The target is a DUF1653 domain-containing protein from Lishizhenia. Its binding site centers on a helical stretch with aromatic, aliphatic and charged side chains, bordered by strands and loops.

Target sequence: MEHKVKDFPQYRRLFNGKSYYKITSSSEFVELQQVGEKWFCYQIKAAQYFEILRLNDMLETSDLYLEIPAQEYLTIEQQIAD

Starting antibody Fv: VH: QVQLQESGPGLVKPSETLSLTCTVSGGSISSSRSAWGWIRQPPGKGLEWIGSIFFNGSTNYNPSLKSRVTISVDTSKNQFSLKMNSMTAADTAVYYCAREVLNPVSPRLNINNFLLFYWGQGTLVTVSS VL: QSALTQPPSVSGAPGQRVAISCTGSSANIGADYEVHWYQQLPRTAPKLLIYGNSYRRSGVPDRFSGSQSGTSASLVITGLQPEDEADYFCQSQDRNTANVVFGTGTKVTVL

A model of the two together, with the target as the first chain:
């Protein structure tokens, strides 16, 4: 019954492909979010109640926040840098 | 993969207290920092939210039921529970437990908008003398 | 304290299109208060079908689609199949109380 809360970073994709996450600690993540044809990068330090709850959903709800290889995240991140 | 299972009596006498337990497997209530809910459905009718409990211990209850409902967590047993006092025939229903997940596509992190993402199979509770 | 209003039933032949409305108020349907849809097959628990107005849960066929406009939402099933015969519930949340609010439910019958 153990989940992988202490082995960071962890990478997730929302199953609809519109957001990618790099979870860097139990309280921090980066979101790459598609709006229209463009991607935006947000750094989140989860200090507020709902931020903490959302980060936990990313770790614990694999049907919604799909585990992905780091390379899949990096591919999207490179599009933002370009 | 989180799974939920309701347990408790199938028959309750009028005026008595219903006590149901939801056992969580495939995840830990204490480490999940999640929200958990109870929903009921009278036979042939619609869904009624009873209430929710959050990882910090706070609760939110349906105002029409609030005076007789208590939801609690027992992390040592990986369970959360529903108690409903003063049962009547109108309380006959299938009772479901669920794990609530924040809407992942909400544009704002501070918007309270939950999905009922994982459901138990439900347990029929009949109130009859 | 307000259920979302849905038609009690809709029906269609296989291959046809059906639409299910879900009507609320400014307190529970709008830009920041998105609508979710559940399918309930006979004698089973509801299952999340559509979330965030229009996003399908993994494994849901793309003949199911959702939309929201003003204080109303809609679930559309195109190419209706016999296995789509079920009860469908919309769900939102009240912006002031955080109460979970379900729709009244719609039975879809495949003719």
């Amino acid at each position: 019954m153990e989940h992988k809360v202490k082995d960071f970073p962890q990478y997730r994709r929302l199953f609809n492909g519109k957001s990618y996450y790099k979870i860097t600690s139990s309280s921090e993540f980066v979101e790459l979010q598609q709006v229209g044809e463009k991607w935006f990068c947000y750094q989140i330090k989860a200090a507020q109640y709902f931020e903490i709850l959302r980060l936990n959903d990313m770790l614990e709800t694999s049907d919604l926040y799909l585990e992905i290889p780091a390379q899949e995240y990096l591919t999207i991140e490179q599009q933002i840098a370009d | 993969q989180v799974q939920l299972q309701e347990s408790g009596p199938g028959l309750v006498k009028p005026s008595e207290t219903l006590s149901l337990t939801c056992t969580v497997s495939g995840g830990s209530i204490s480490s999940s920092r999640s929200a958990w809910g109870w929903i009921r459905q009278p036979p042939g009718k619609g869904l009624e939210w009873i209430g929710s409990i959050f990882f910090n211990g706070s609760t939110n209850y349906n105002p029409s039921l609030k005076s007789r409902v208590t939801i609690s967590v027992d992390t040592s047993k990986n369970q959360f529970s529903l108690k409903m006092n003063s049962m009547t025939a109108a309380d006959t229903a299938v009772y479901y437990c669920a794990r609530e997940v924040l809407n992942p596509v909400s544009p704002r992190l501070n918007i309270n908008n939950f999905l009922l993402f994982y459901w138990g199979q439900g347990t029929l509770v009949t109130v009859s003398s | 304290q307000s259920a979302l209003t849905q038609p009690p039933s809709v029906s269609g032949a296989p291959g046809q299109r059906v639409a299910i409305s879900c009507t609320g108020s400014s307190a529970n349907i709008g830009a920041d208060y998105e609508v979710h849809w559940y399918q309930q097959l006979p004698r089973t628990a509801p299952k999340l079908l559509i979330y965030g107005n229009s996003y399908r849960r993994s494994g849901v066929p793309d003949r199911f689609s959702g939309s929201q406009s003003g204080t109303s939402a809609s679930l559309v099933i195109t190419g209706l199949q016999p296995e789509d015969e079920a009860d469908y519930f919309c769900q939102s949340q009240d912006r002031n109380t955080a109460n979970v609010v379900f729709g009244t439910g719609t039975k879809v019958t495949v003719l």

Residues are numbered sequentially along each chain, not by an antibody scheme. All structures and binding outcomes here are computed predictions, and none has been tested experimentally.

## Trial 1

Heavy-chain Leu102, in CDR-H3, lies against target Phe50, Leu53 and Arg54, and its backbone hydrogen-bonds to target Asp57. Should Leu102 to Ile be considered a gain-of-binding mutation?

Prediction: Yes, it gains binding over the starting design and becomes the current lead. Isoleucine keeps the same partners, while heavy-chain Asn103 loses a backbone hydrogen bond to target Arg54 and light-chain Tyr51 leaves target Phe15. These contacts do not explain the gain.

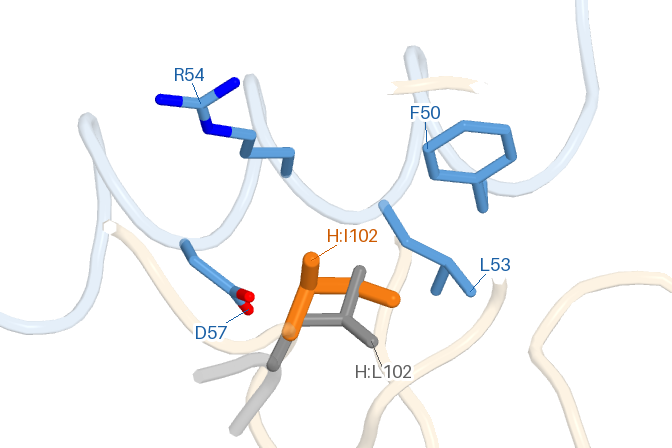
Heavy-chain Leu102 (gray) to Ile (orange), with target Phe50, Leu53, Arg54 and Asp57 in blue. Throughout, dashed lines are the polar contacts of just the one model drawn; the discussion ignores those that don't recur across predictions.

## Trial 2

Heavy-chain Arg33, in CDR-H1, touches target Ile52 and hydrogen-bonds with target Ser26 and Asn56. Heavy-chain Asn110, in CDR-H3, has no steady partner. What affinity change is expected from Arg33 to Tyr plus Asn110 to Gly?

Prediction: A decrease. No reliable pose emerges, so the cause is unclear and neither mutation can be singled out.

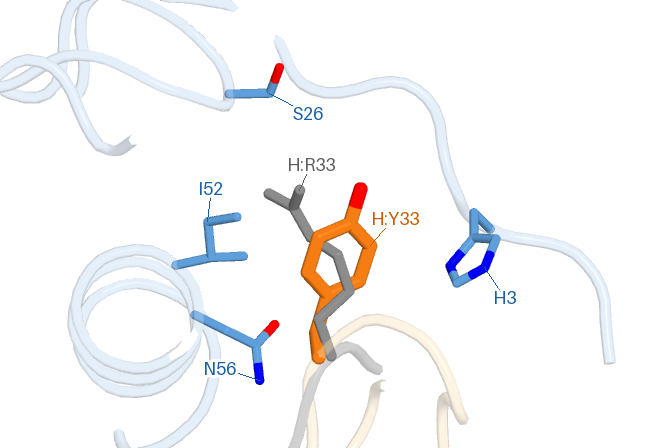
Heavy-chain Arg33 to Tyr, with target Ser26, Ile52 and Asn56.

## Trial 3

Heavy-chain Leu109, in CDR-H3, makes no consistent target contact in the current lead. How does Leu109 to Arg affect affinity?

Prediction: Affinity increases, and the mutation is kept. Arginine brushes target Tyr42, Ile44 and Phe50. Heavy-chain Ala35 now meets target Leu53, while heavy-chain Asn56 eases off target Tyr49. A long, polar side chain may suit this peripheral position better than leucine.

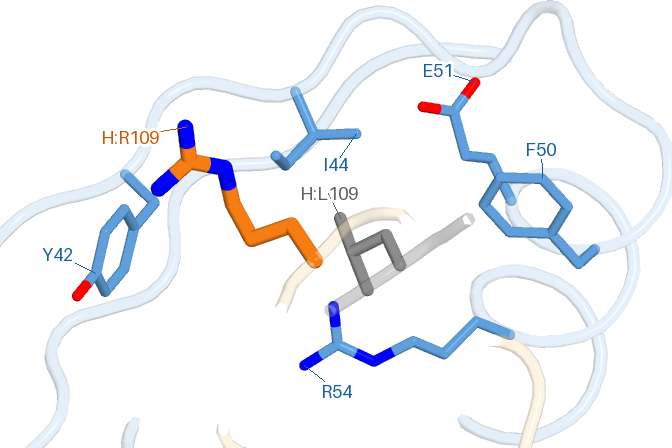
Heavy-chain Leu109 to Arg, with target Tyr42, Ile44 and Phe50.

## Trial 4

Heavy-chain Arg33 contacts target Ile52 and Asn56 and sits near the like-charged target Lys6. Light-chain Arg57, in CDR-L2, forms a salt bridge with target Asp63. With Arg33 to Tyr and Arg57 to Leu, does binding go down?

Prediction: Yes, it drops sharply. Tyrosine retains the contacts with target Ile52 and Asn56, but leucine gives up the salt bridge and only grazes target Phe15. Hydrogen bonds from heavy-chain Ser34 and Arg99 also disappear. Leaving target Asp63 without this polar partner may contribute, although the two mutations are not separated.

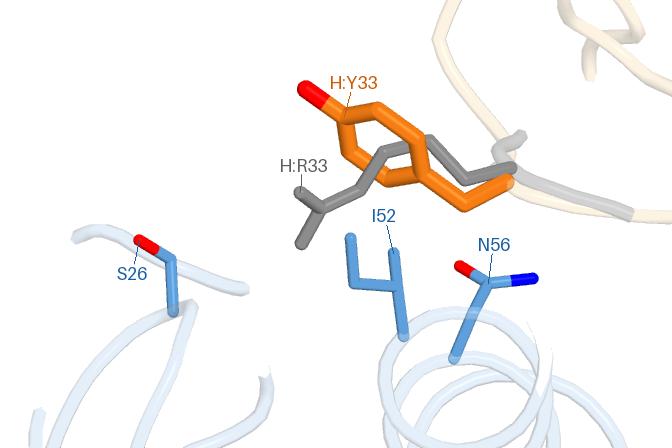
Heavy-chain Arg33 to Tyr, with target Ser26, Ile52 and Asn56.

## Trial 5

Heavy-chain Asn56, in CDR-H2, lightly touches target Tyr49. Is the Asn56 to Asp variant worth synthesizing for tighter binding?

Prediction: No, it probably binds worse. Aspartate sits more closely against target Tyr49, while heavy-chain Ala35 loses target Leu53. Shielding a negative charge from water beside an aromatic ring may cost more than the contact returns.

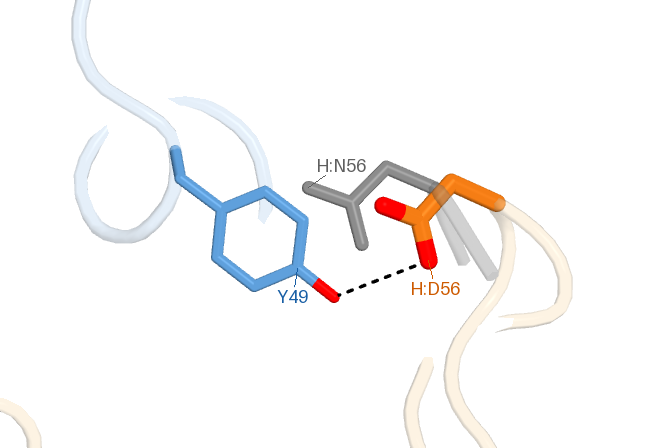
Heavy-chain Asn56 to Asp, with target Tyr49.

## Trial 6

Heavy-chain Ser34, in CDR-H1, hydrogen-bonds to target Asn56, and light-chain Arg57 pairs with target Asp63. Does Ser34 to Gly with Arg57 to Tyr count as a gain-of-binding variant?

Prediction: Yes, it gains binding, and both mutations join the current lead. Tyrosine rests against target Phe15 and hydrogen-bonds to the backbone of target Asp63, while light-chain Tyr51 picks up target Phe15 and Asn16. Glycine only skims target Leu53, and neighboring heavy-chain contacts loosen. Aromatic packing with a hydrogen bond plausibly compensates for the salt bridge, but the gain belongs to the pair.

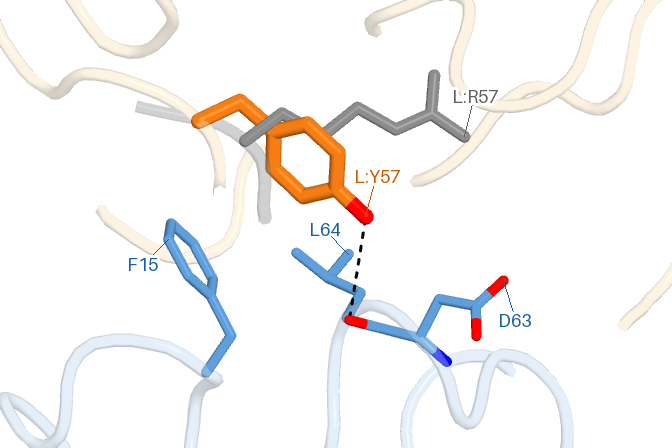
Light-chain Arg57 to Tyr, with target Phe15, Asp63 and Leu64.

## Trial 7

Heavy-chain Phe54, in CDR-H2, leans on target Tyr49, and heavy-chain Phe117, in CDR-H3, covers target Asp63 and Leu64. What is the expected affinity change for Phe54 to Glu with Phe117 to Asn?

Prediction: A large decrease, with no dependable bound arrangement. Exchanging both rings for polar groups probably removes hydrophobic packing at two separate patches.

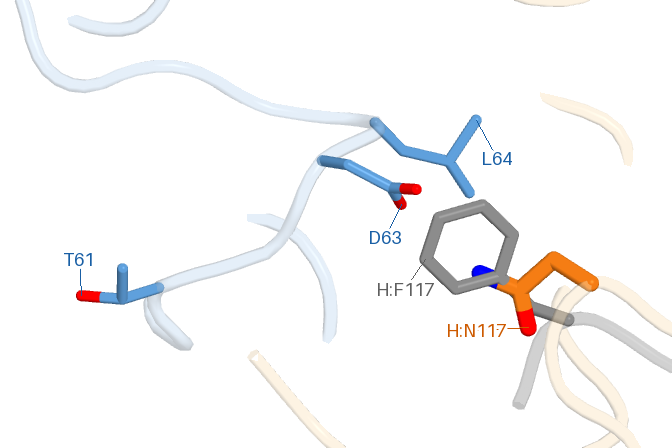
Heavy-chain Phe117 to Asn, with target Thr61, Asp63 and Leu64.

## Trial 8

Heavy-chain Asn56 grazes target Tyr49, and light-chain Ser58, in CDR-L2, contacts target Phe15. What effect do Asn56 to Asp and Ser58 to Tyr together have on affinity?

Prediction: Affinity decreases. Aspartate presses against target Tyr49 and hydrogen-bonds to it, tyrosine keeps the contact with target Phe15, and heavy-chain Arg99 adds a hydrogen bond to target Thr61. The contacts alone do not account for the loss.

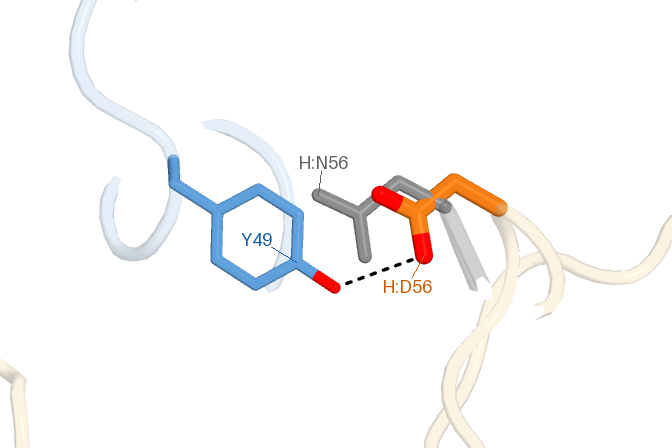
Heavy-chain Asn56 to Asp, with target Tyr49.

## Trial 9

The current lead still has heavy-chain Asn56 just within reach of target Tyr49. If Asn56 to Asp is now introduced alone, does binding go down?

Prediction: Yes, it drops. Aspartate again gains packing and a hydrogen bond with target Tyr49, and heavy-chain Ser32 reaches target Glu60. The mutation thus fares worse in both backgrounds, consistent with a penalty for partly burying its charge.

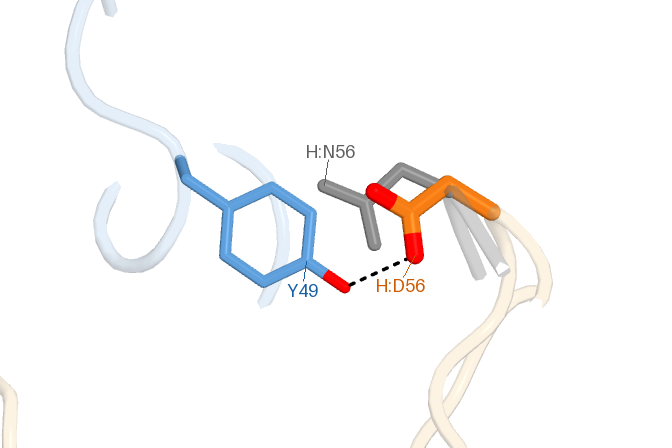
Heavy-chain Asn56 to Asp, with target Tyr49.

## Trial 10

Light-chain Tyr57 lies against target Phe15 and hydrogen-bonds to the backbone of target Asp63. Is Tyr57 to Ile worth making if the goal is tighter binding?

Prediction: No, it probably binds far worse. Isoleucine still meets target Phe15 but cannot supply the hydrogen bond. Together with the leucine in trial 4, this suggests that aliphatic contact alone is insufficient here.

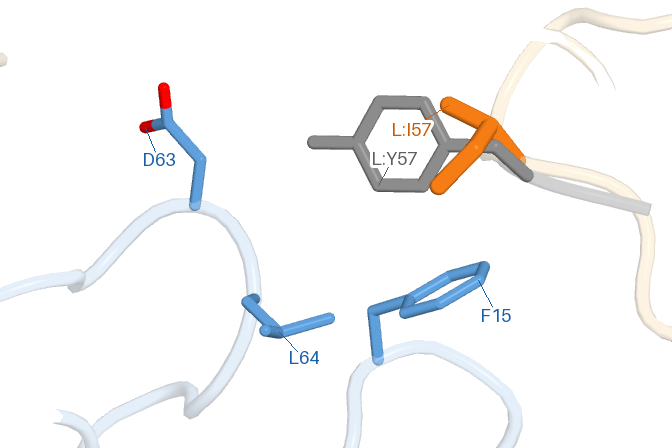
Light-chain Tyr57 to Ile, with target Phe15, Asp63 and Leu64.

## Trial 11

Heavy-chain Asn110 has no lasting contact with the target. Should Asn110 to Asp be considered a gain-of-binding mutation?

Prediction: No, binding is about neutral, and the mutation is not kept. Aspartate just reaches target Phe50, and heavy-chain Arg109 replaces its neighbor Arg108 in a salt bridge with target Glu31. The exchange may roughly balance out.

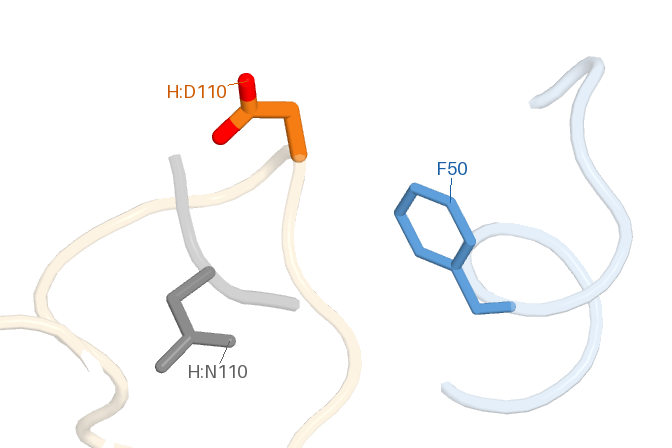
Heavy-chain Asn110 to Asp, with target Phe50 and the old binder laid onto the new pose.

## Trial 12

Heavy-chain Phe117 sets its ring against target Asp63 and Leu64. What affinity change is expected for Phe117 to Ser?

Prediction: A large decrease. The complex cannot be placed with confidence, as with asparagine in trial 7. This time the position is isolated, suggesting that a small polar side chain cannot replace the ring's broad nonpolar surface.

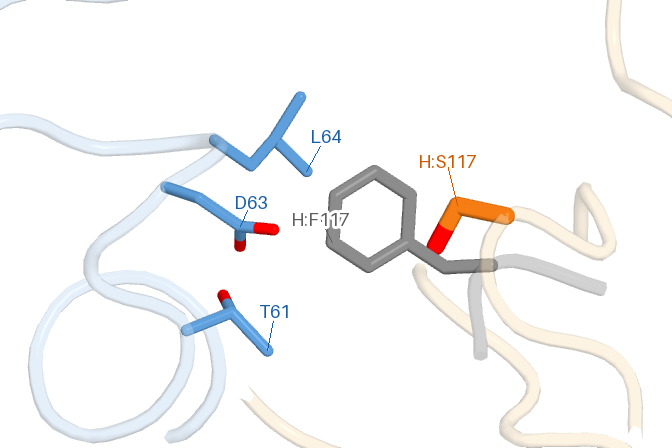
Heavy-chain Phe117 to Ser, with target Thr61, Asp63 and Leu64.

## Trial 13

Heavy-chain Ser32, in CDR-H1, lacks a steady partner, while heavy-chain Asn112, in CDR-H3, sits against target Phe50. How does Ser32 to Tyr with Asn112 to Phe affect affinity?

Prediction: Affinity decreases greatly, and no trustworthy pose is found. The larger rings may crowd the interface, but there are no contacts to confirm this.

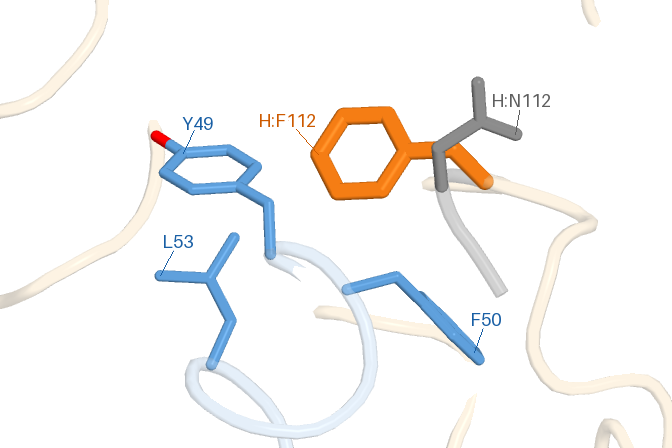
Heavy-chain Asn112 to Phe, with target Tyr49, Phe50 and Leu53.

## Trial 14

Heavy-chain Ser32 remains without a regular target contact in the current lead. Does binding go down with Ser32 to Tyr alone?

Prediction: Yes, it drops. Tyrosine gains contact with target Glu60, which does not explain the decline. The loss is smaller than in trial 13, implying that heavy-chain Asn112 to Phe adds harm there.

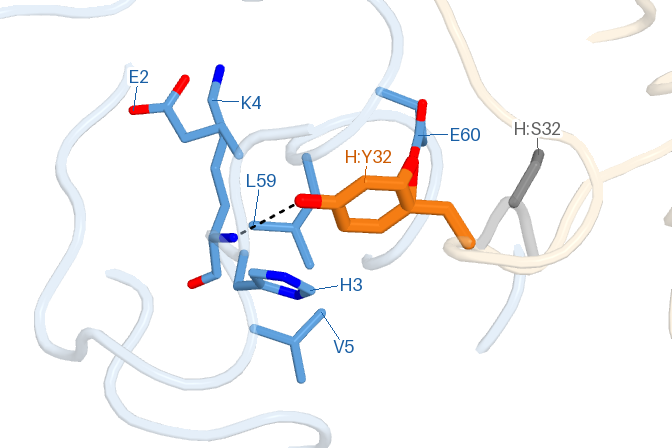
Heavy-chain Ser32 to Tyr, with target residues including Leu59 and Glu60.

## Trial 15

Heavy-chain Phe114, in CDR-H3, nestles against target Phe50 and Leu53, while heavy-chain Ser32 has no stable contact. Is Ser32 to Tyr with Phe114 to Leu worth synthesizing for tighter binding?

Prediction: No, it probably binds much worse. Tyrosine again meets target Glu60, but leucine holds no steady contact, and heavy-chain Arg108 loses its salt bridge to target Glu31. The steeper fall than in trial 14 suggests that leucine cannot fill the ring's place.

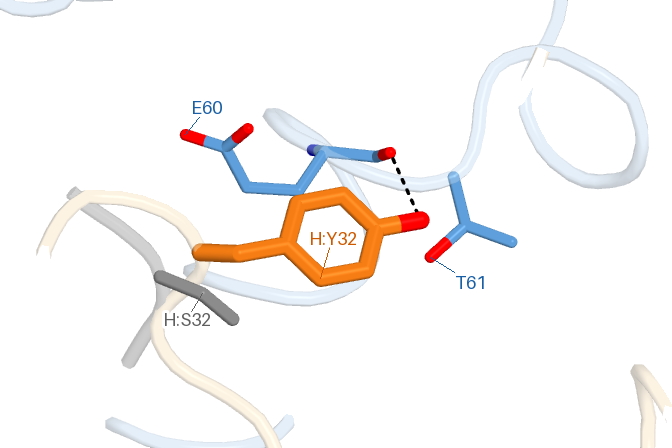
Heavy-chain Ser32 to Tyr, with target Glu60 and Thr61.

## Trial 16

Heavy-chain Arg99, in CDR-H3, forms salt bridges with target Asp57 and Glu60. Is Arg99 to His a gain-of-binding mutation?

Prediction: No, it loses a great deal of binding. Histidine makes only glancing contact with target Thr61. Shorter and mostly uncharged, it probably lacks both the reach and the charge to engage this acidic patch.

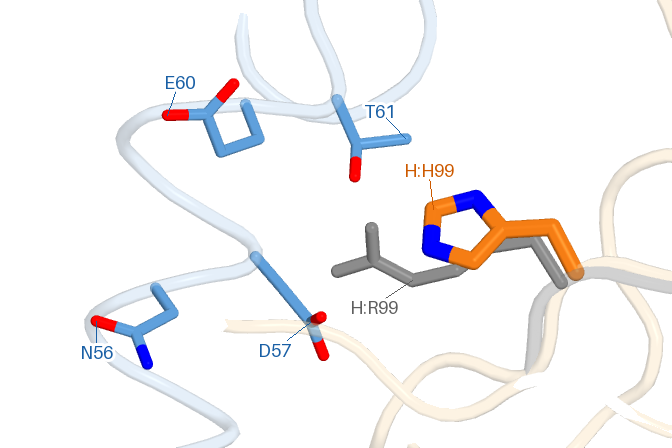
Heavy-chain Arg99 to His, with target Asp57, Glu60 and Thr61.

## The resulting design

The best design is the lead from trial 6, carrying heavy-chain Ser34 to Gly, Leu102 to Ile and Leu109 to Arg, plus light-chain Arg57 to Tyr. It is predicted to bind far better than the start, with moderate confidence in the modelled interface.

Final sequences: VH: QVQLQESGPGLVKPSETLSLTCTVSGGSISSSRGAWGWIRQPPGKGLEWIGSIFFNGSTNYNPSLKSRVTISVDTSKNQFSLKMNSMTAADTAVYYCAREVINPVSPRRNINNFLLFYWGQGTLVTVSS VL: QSALTQPPSVSGAPGQRVAISCTGSSANIGADYEVHWYQQLPRTAPKLLIYGNSYRYSGVPDRFSGSQSGTSASLVITGLQPEDEADYFCQSQDRNTANVVFGTGTKVTVL

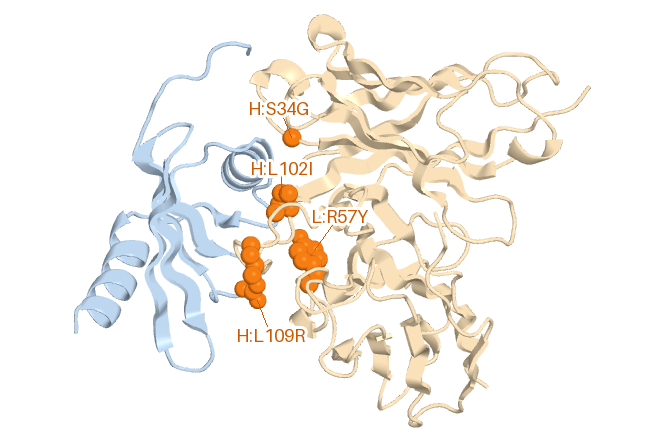
The final complex, with the target pale blue, the binder pale orange and side chains that differ from the start as orange spheres.

## What this target wants

The predictions favor aromatic rings at heavy-chain 114, against target Phe50 and Leu53, and at heavy-chain 117, against target Asp63 and Leu64. They favor a long, positive side chain at heavy-chain 99 for target Asp57 and Glu60. Isoleucine is preferred over leucine at heavy-chain 102, and arginine over leucine at heavy-chain 109. Heavy-chain Phe54 and Phe55 cover target Tyr49, though neither is tested alone.

At light-chain 57, the favored residue is tyrosine, which combines packing against target Phe15 with a hydrogen bond to the target backbone. Its advantage over arginine is seen only alongside heavy-chain Gly34.

The predictions argue against aliphatic residues at light-chain 57, aspartate at heavy-chain 56, smaller side chains at heavy-chain 99, 114 or 117, and added aromatic bulk at heavy-chain 32 and probably 112. As heavy-chain 32 and 56 show, an extra contact does not by itself mean better predicted binding.